# A minibinder against a YdhG-like protein from Rhodoluna lacicola

The target was a YdhG-like domain-containing protein from the bacterium Rhodoluna lacicola, possibly represented here by just one domain.

Target sequence: MTVIDDYLKTVSPEQRKLLEEVRQEMRRLLPDAEEAISYGLPCFKVPGGVVGGFAANKNFCSYYPFSGTTLGALKSDLANYSQTLSALHFTNEKPLTKKIIKLLVAHRLKQISEGYGKKRPNRSFTANPQGIYLFGP

Starting minibinder, 71 residues: NLKKIIQKLVKKLIKIMSKYGISDPKATVKLIEKIINEYIKKTGEVFSDKELQDIVDSLALAASIYNNRNQ

Modelled complex:
């Protein structure tokens, strides 16, 4: 029994089943991750950061990569899914496949593993078309 | 300390998005850029690349949750 079980009790049975499929695949990919709530979202955490989260909305479910760049980096693989800036939408008619979940998780794990840089002097930040990057992709 | 900074910037982001009806991804990215750059300029704060990426990711996440709130 985890905090994600508590969340899933609050959603419709149809969306609960859809989100549970994502959760079970994430458990398989991340056997040592902590199931938690972050930004009000059920999510999977590892040392170094949140790997990803998900939630039910009124008309779809969302996968949140917890990264401003993951969806842009995977654009070709995600072409068949609707999305916003940092949320990937899915439904029973177009569920996230195990392949897609693996790509999202793997990309984020790589970001987390690589992610420690030096402090830098005050600098401007610039966005680009593939996502939100500090200094390019 | 970083969490409190992120919470403050998220509140400002959502307030502006709500006030001006901003939901377009490009406009949202420009707003995030502006908010972060103004904070750095005002405070002189020095962030590591990871800290800056965490701030950016958190603001993008908050904007996406906000935009999904009624859908």

The site included the target's aromatic Y39, Y64 and F66, its polar strand residues S62 and H89, a loop bearing L85 and S86, and the hydrophobic F125, I132 and L134 near its C terminus. The binder met this surface mainly through helix 3, while helix 2 rested against target L85.

All structures and binding outcomes here were computed, not measured in an experiment. Each round applied one or more swaps to the current lead, the best design up to that point.

## Round 1: S58I/S64L

In silico, the affinity of S58I/S64L fell far below that of the starting design, which remained the current lead. On helix 3, binder S58 had hydrogen-bonded to target Y39, and binder S64 to the backbone of target S86. Both swaps replaced a small hydroxyl-bearing side chain with a bulkier hydrocarbon. The variant could not be placed reliably, so lost hydrogen bonds and crowding were only plausible causes.

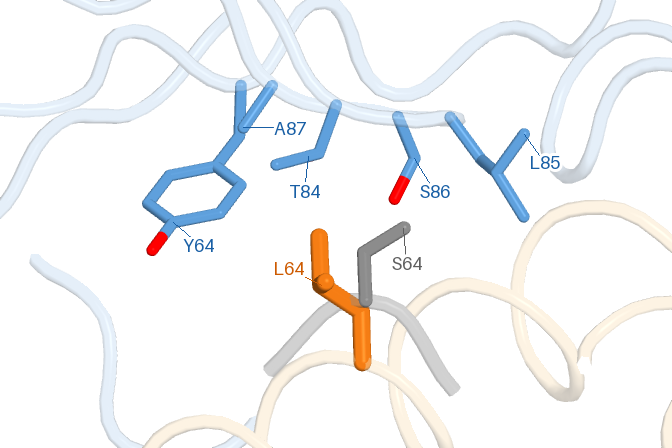
S64L near target Y64, T84 and S86, with the old side chain gray, the new one orange and target residues blue. Throughout, dashed lines are the polar contacts of just the one model drawn; the discussion ignores those that don't recur across predictions.

## Round 2: E51R

Judged against the current lead, the E51R variant's predicted hold was neither firmer nor looser, and the swap was not kept. Neither side chain at this helix 3 position touched the target consistently, which may explain why reversing the charge mattered little. The pose did shift, and binder S64 gained a hydrogen bond to target T84.

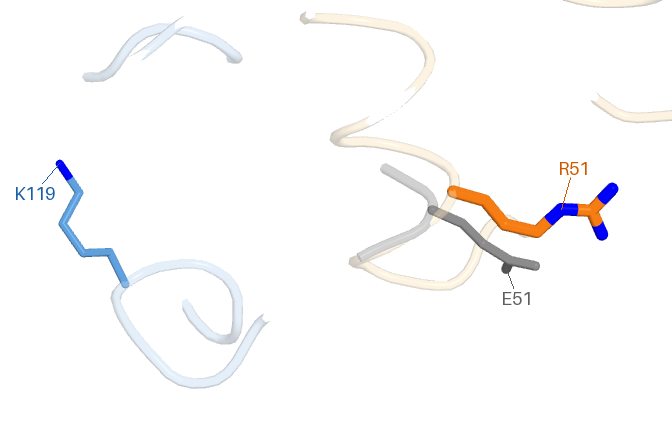
E51R shown with target K119.

## Round 3: V29A/V56I

The V29A/V56I variant was predicted to bind far better and became the current lead. Binder A29 retained valine's contact with target L85 and added L134 and F135, while binder I56 still lay against target F125, I132 and L134. Binder P25 and S64 also reached target T84, and binder E33 met target L134. Alanine may have let helix 2 settle closer while isoleucine filled the hydrophobic patch more fully, but neither swap was tested alone.

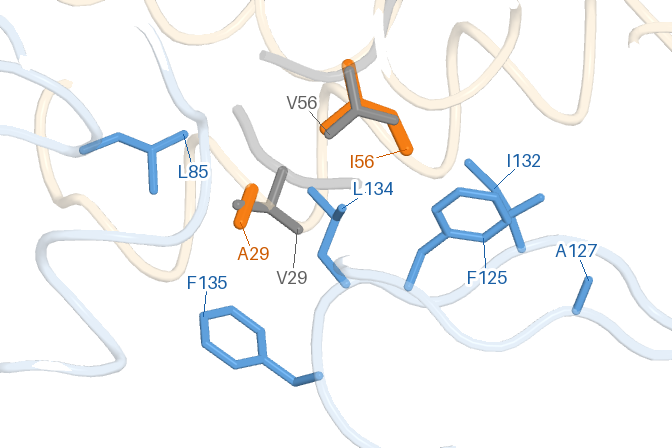
V29A/V56I among target L85, F125, I132, L134 and F135.

## Round 4: I6M/E33M/S64I

I6M/E33M/S64I was expected to leave the binder much less able to bind, and was discarded. Binder I6, on helix 1, had only grazed target Y39, but binder E33 had hydrogen-bonded to the target backbone at L134 and F135, and binder S64 to target T84 and S86. No dependable pose emerged. As in round 1, a bulky residue at position 64 was a suspect, though not an isolated one.

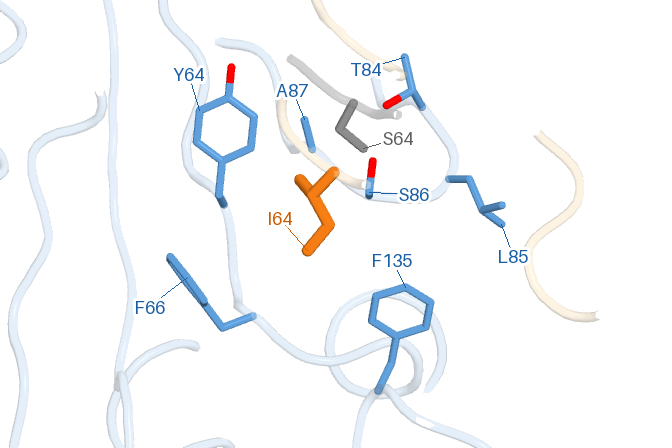
S64I beside target Y64, T84, S86 and A87.

## Round 5: D49W/N68Y

With D49W/N68Y, affinity was predicted to decrease sharply, so the current lead stood. Binder D49 had formed a salt bridge with target R123, and binder N68, at the far end of helix 3, had hydrogen-bonded to target S62, Y64 and H89. Large aromatic rings probably could not reproduce these polar interactions, although the variant's placement was too uncertain to show it.

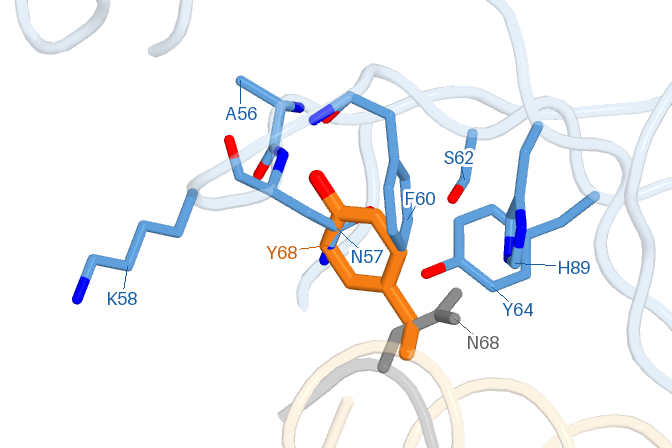
N68Y, laid onto the earlier design's pose, with target F60, S62, Y64 and H89.

## Round 6: N67Q

The computed affinity of N67Q improved over the current lead, and the swap was carried forward. On helix 3, asparagine had scarcely reached target T84, whereas glutamine packed against it. The extra methylene group apparently supplied reach while preserving the neutral amide.

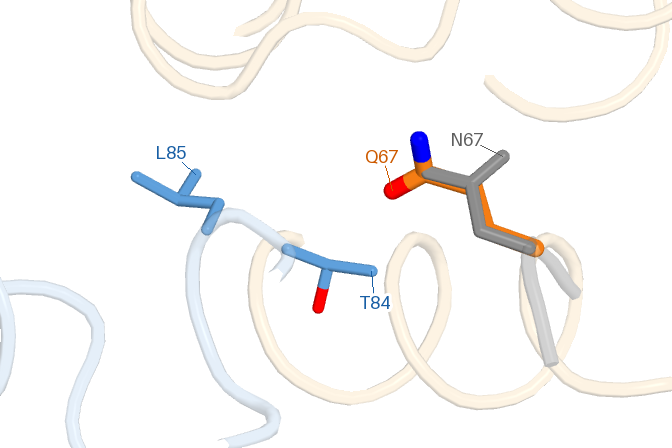
N67Q beside target T84 and L85.

## Round 7: L52E/D57N/Q67Y

Against the current lead, the modelled hold of L52E/D57N/Q67Y was far looser, and none of these helix 3 swaps was kept. Binder L52 had rested on target F125, binder D57 had formed a salt bridge with target R108, and binder Q67 had met target T84. Adding charge beside a phenyl ring and removing it beside an arginine could both have hurt, but there was no trustworthy pose to consult.

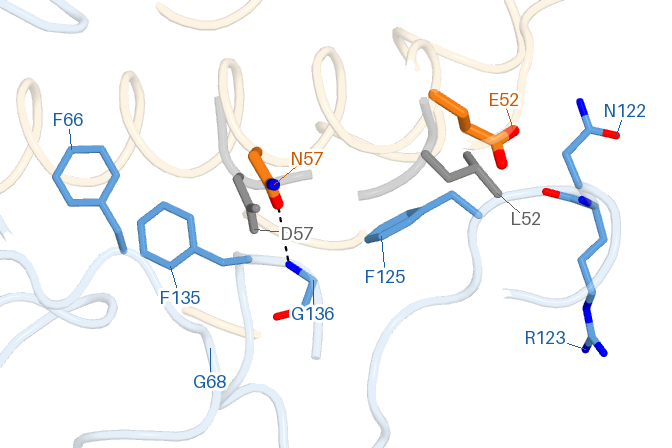
L52E/D57N with target F66, G68, R123 and F125.

## Round 8: L61D

The L61D variant was predicted to bind far worse and was dropped. In the middle of helix 3, leucine had nestled among target Y39, Y64 and F66. Aspartate kept F66 and hydrogen-bonded to target S86 but lost both tyrosines. The new bond probably could not repay the lost packing and the cost of drawing a carboxylate out of water.

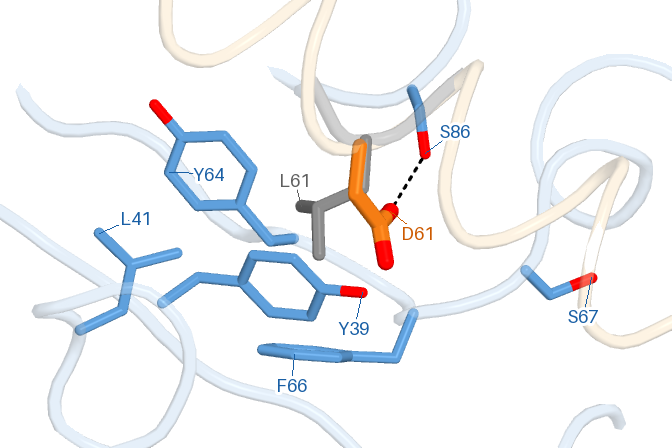
L61D among target Y39, Y64, F66 and S86.

## Round 9: N37K/N68D

N37K/N68D was expected to leave the binder about as able to bind, and the current lead was retained. On helix 2, binder K37 traded target G131 and I132 for F125. Binder D68, similar in shape to asparagine, preserved the hydrogen bonds to target S62, Y64 and H89, although binder E33 and Q71 lost bonds to the target backbone. The swaps may each have been neutral, or may have offset one another.

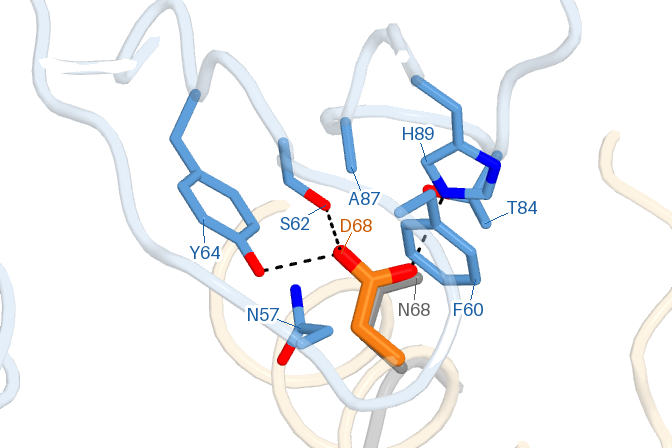
N68D facing target F60, S62, Y64 and H89.

## Round 10: A29Y/K50E/L61I

With A29Y/K50E/L61I, affinity was expected to decrease, and the swaps were set aside. Binder Y29 added a contact with target T69, and binder I61 added target L41 to its aromatic partners. Binder E50 lost only lysine's glancing touch on target Y116. These contacts did not explain the decline.

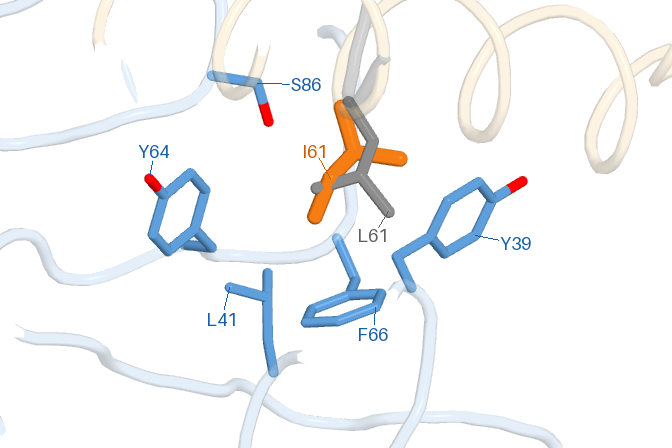
L61I among target Y39, L41, Y64 and F66.

## Round 11: D57E

In silico, the affinity of D57E declined steeply relative to the current lead, so aspartate stayed. Glutamate kept the contact with target S67 and the salt bridge to R108, but lost the hydrogen bond to the G68 backbone. A new salt bridge between binder D49 and target R123 did not compensate. Charge alone seemed insufficient here, with the shorter side chain probably better placed to engage both loop and arginine.

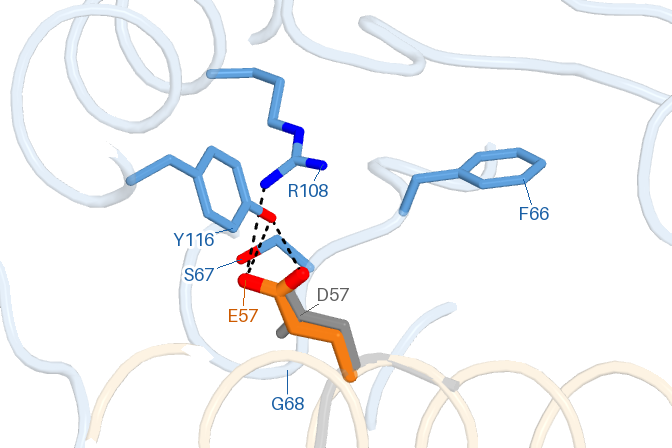
D57E beside target S67, G68 and R108.

## Round 12: A29Y/E33Y

Judged against the current lead, the predicted hold of A29Y/E33Y was much looser, and the pair was rejected. Binder Y29 kept target L85 but lost F135, while binder Y33 gave up glutamate's contacts with target Y133 and L134 and found no lasting partner. The pose shifted, separating binder L52 from target F125. Two large rings a turn apart may have kept helix 2 from seating as before.

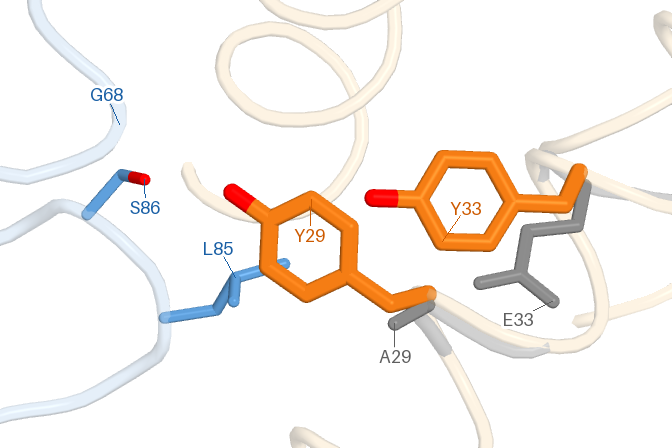
A29Y/E33Y, with the old binder laid onto the new pose, near target G68, L85 and S86.

## Round 13: P25K/N37K/D49G

The P25K/N37K/D49G variant was predicted to bind better and became the current lead. Where proline had simply rested on target T84, binder K25 also met target L85 and hydrogen-bonded to Q83 and the P129 backbone. Binder K37 lay along target F125 and bonded to its backbone. Binder G49 surrendered a salt bridge to target R120.

Lysine's long stem and terminal amine seemed suited to these loops, and the rest of helix 2 exchanged several contacts. No swap could take sole credit, however, and N37K had also featured in the level result of round 9.

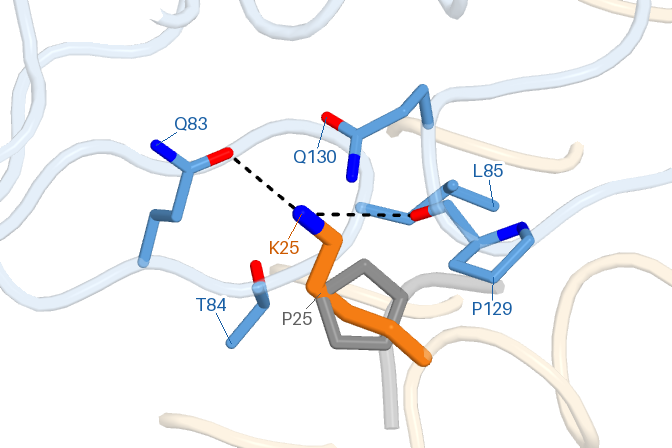
P25K beside target Q83, T84, L85 and P129.

## Round 14: L61M/N68F

L61M/N68F was expected to leave the binder far less able to bind, and was not adopted. Binder M61 kept leucine's aromatic partners and added target S86. Binder F68 lay against target A56 and N57, without the hydrogen bonds to S62, Y64 and H89. Losing that network was the likelier cause, consistent with rounds 5 and 9, though methionine could have contributed.

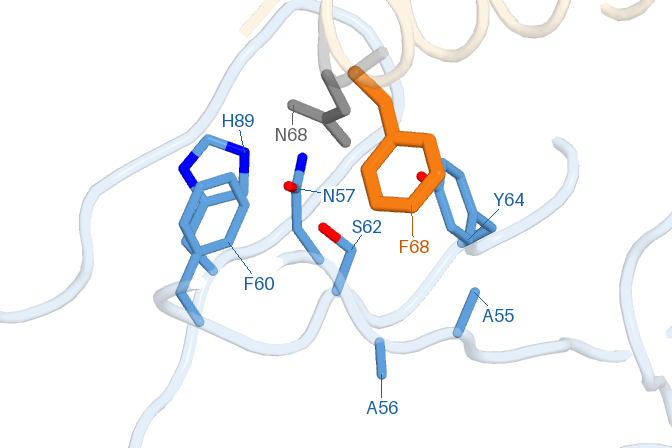
N68F with target A56, N57, S62, Y64 and H89.

## Round 15: A29L/Q67D

With A29L/Q67D, affinity was predicted to drop greatly, leaving the current lead in place. Binder L29 gained target I132, but binder D67 only brushed target T84, and binder K25 lost its grip on target Q83 and T84. Leucine may have displaced helix 2, or the short, charged aspartate may have suited the loop poorly.

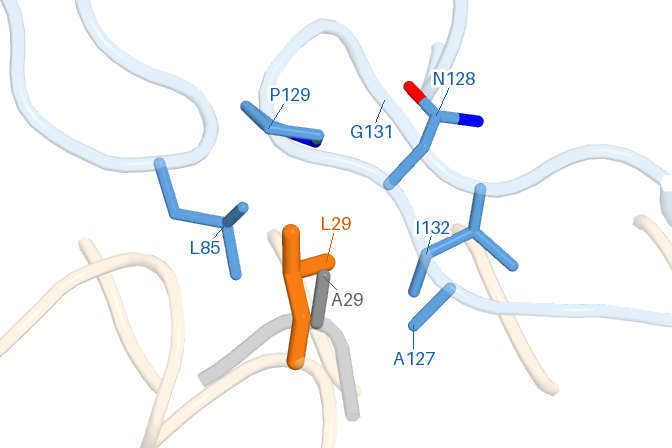
A29L among target L85, A127, P129 and I132.

## Round 16: K25H

The computed affinity of K25H declined relative to the current lead, and lysine was retained. Histidine hydrogen-bonded to the target backbone at Q83 and T84 but no longer reached L85 or P129. Its shorter, stiffer side chain apparently could not span both target loops as lysine had.

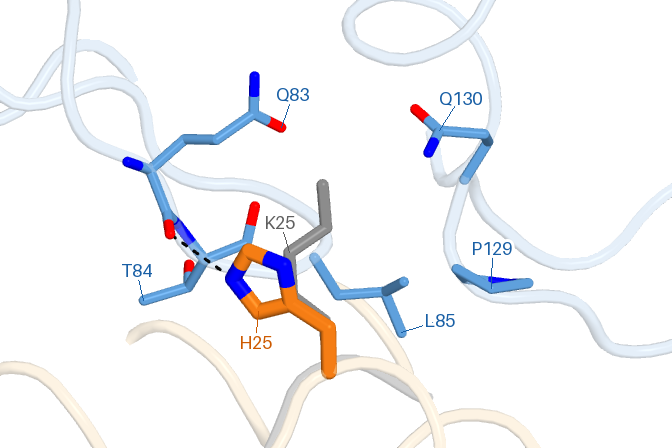
K25H near target Q83, T84, L85 and P129.

## Round 17: L61F

Against the current lead, the modelled hold of L61F was far looser, so leucine stayed. Phenylalanine still met target Y39, Y64 and F66 and added L41. Elsewhere, however, binder K25, E33 and L52 lost contacts with target P129, A127 and L134, respectively. The larger ring may have fitted locally at the expense of the wider interface.

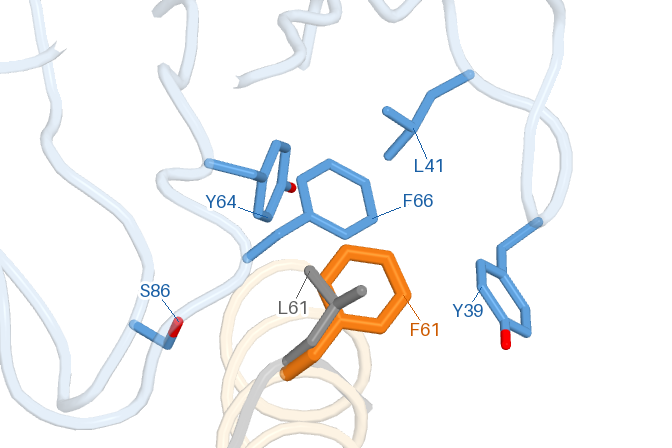
L61F among target Y39, L41, Y64 and F66.

## What this target wants from a binder

The best design was that of round 13, which carried P25K/V29A/N37K/D49G/V56I/N67Q and was predicted to bind far better than the start, with a confidently modelled interface.

Final sequence: NLKKIIQKLVKKLIKIMSKYGISDKKATAKLIEKIIKEYIKKTGEVFSGKELQDIIDSLALAASIYQNRNQ

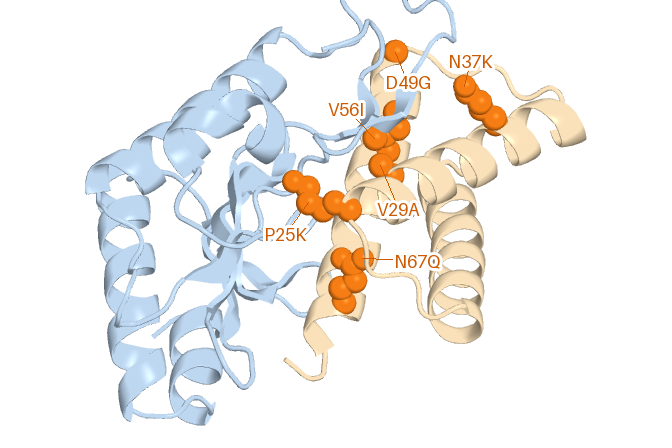
The final complex, with the target pale blue, the binder pale orange and side chains that differ from the start as orange spheres.

On binder helix 3, the predictions favored leucine at 61 against target Y39, Y64 and F66, and aspartate at 57 between target R108 and the G68 backbone. Glutamine at 67 outperformed asparagine beside target T84. On helix 2, lysine at 25 outperformed histidine and linked target Q83 to P129. Single swaps supported each of these preferences.

Combined swaps suggested, less firmly, a small serine at binder position 64 and a compact hydrogen-bonding residue at 68 for target S62, Y64 and H89. They also pointed to alanine at binder position 29, glutamate at 33, and hydrophobic residues at 52 and 56 against the patch around target F125. Binder I65 lay against the aromatic cluster but was never varied.

The predictions disfavored an acid or a phenyl ring at binder position 61 and a longer acid at 57, and probably also bulk at 29 or 64 and aromatic rings at 68. Added local contacts did not ensure better predicted binding. The favored side chains appeared to be those that fitted their own patch while leaving both helices seated.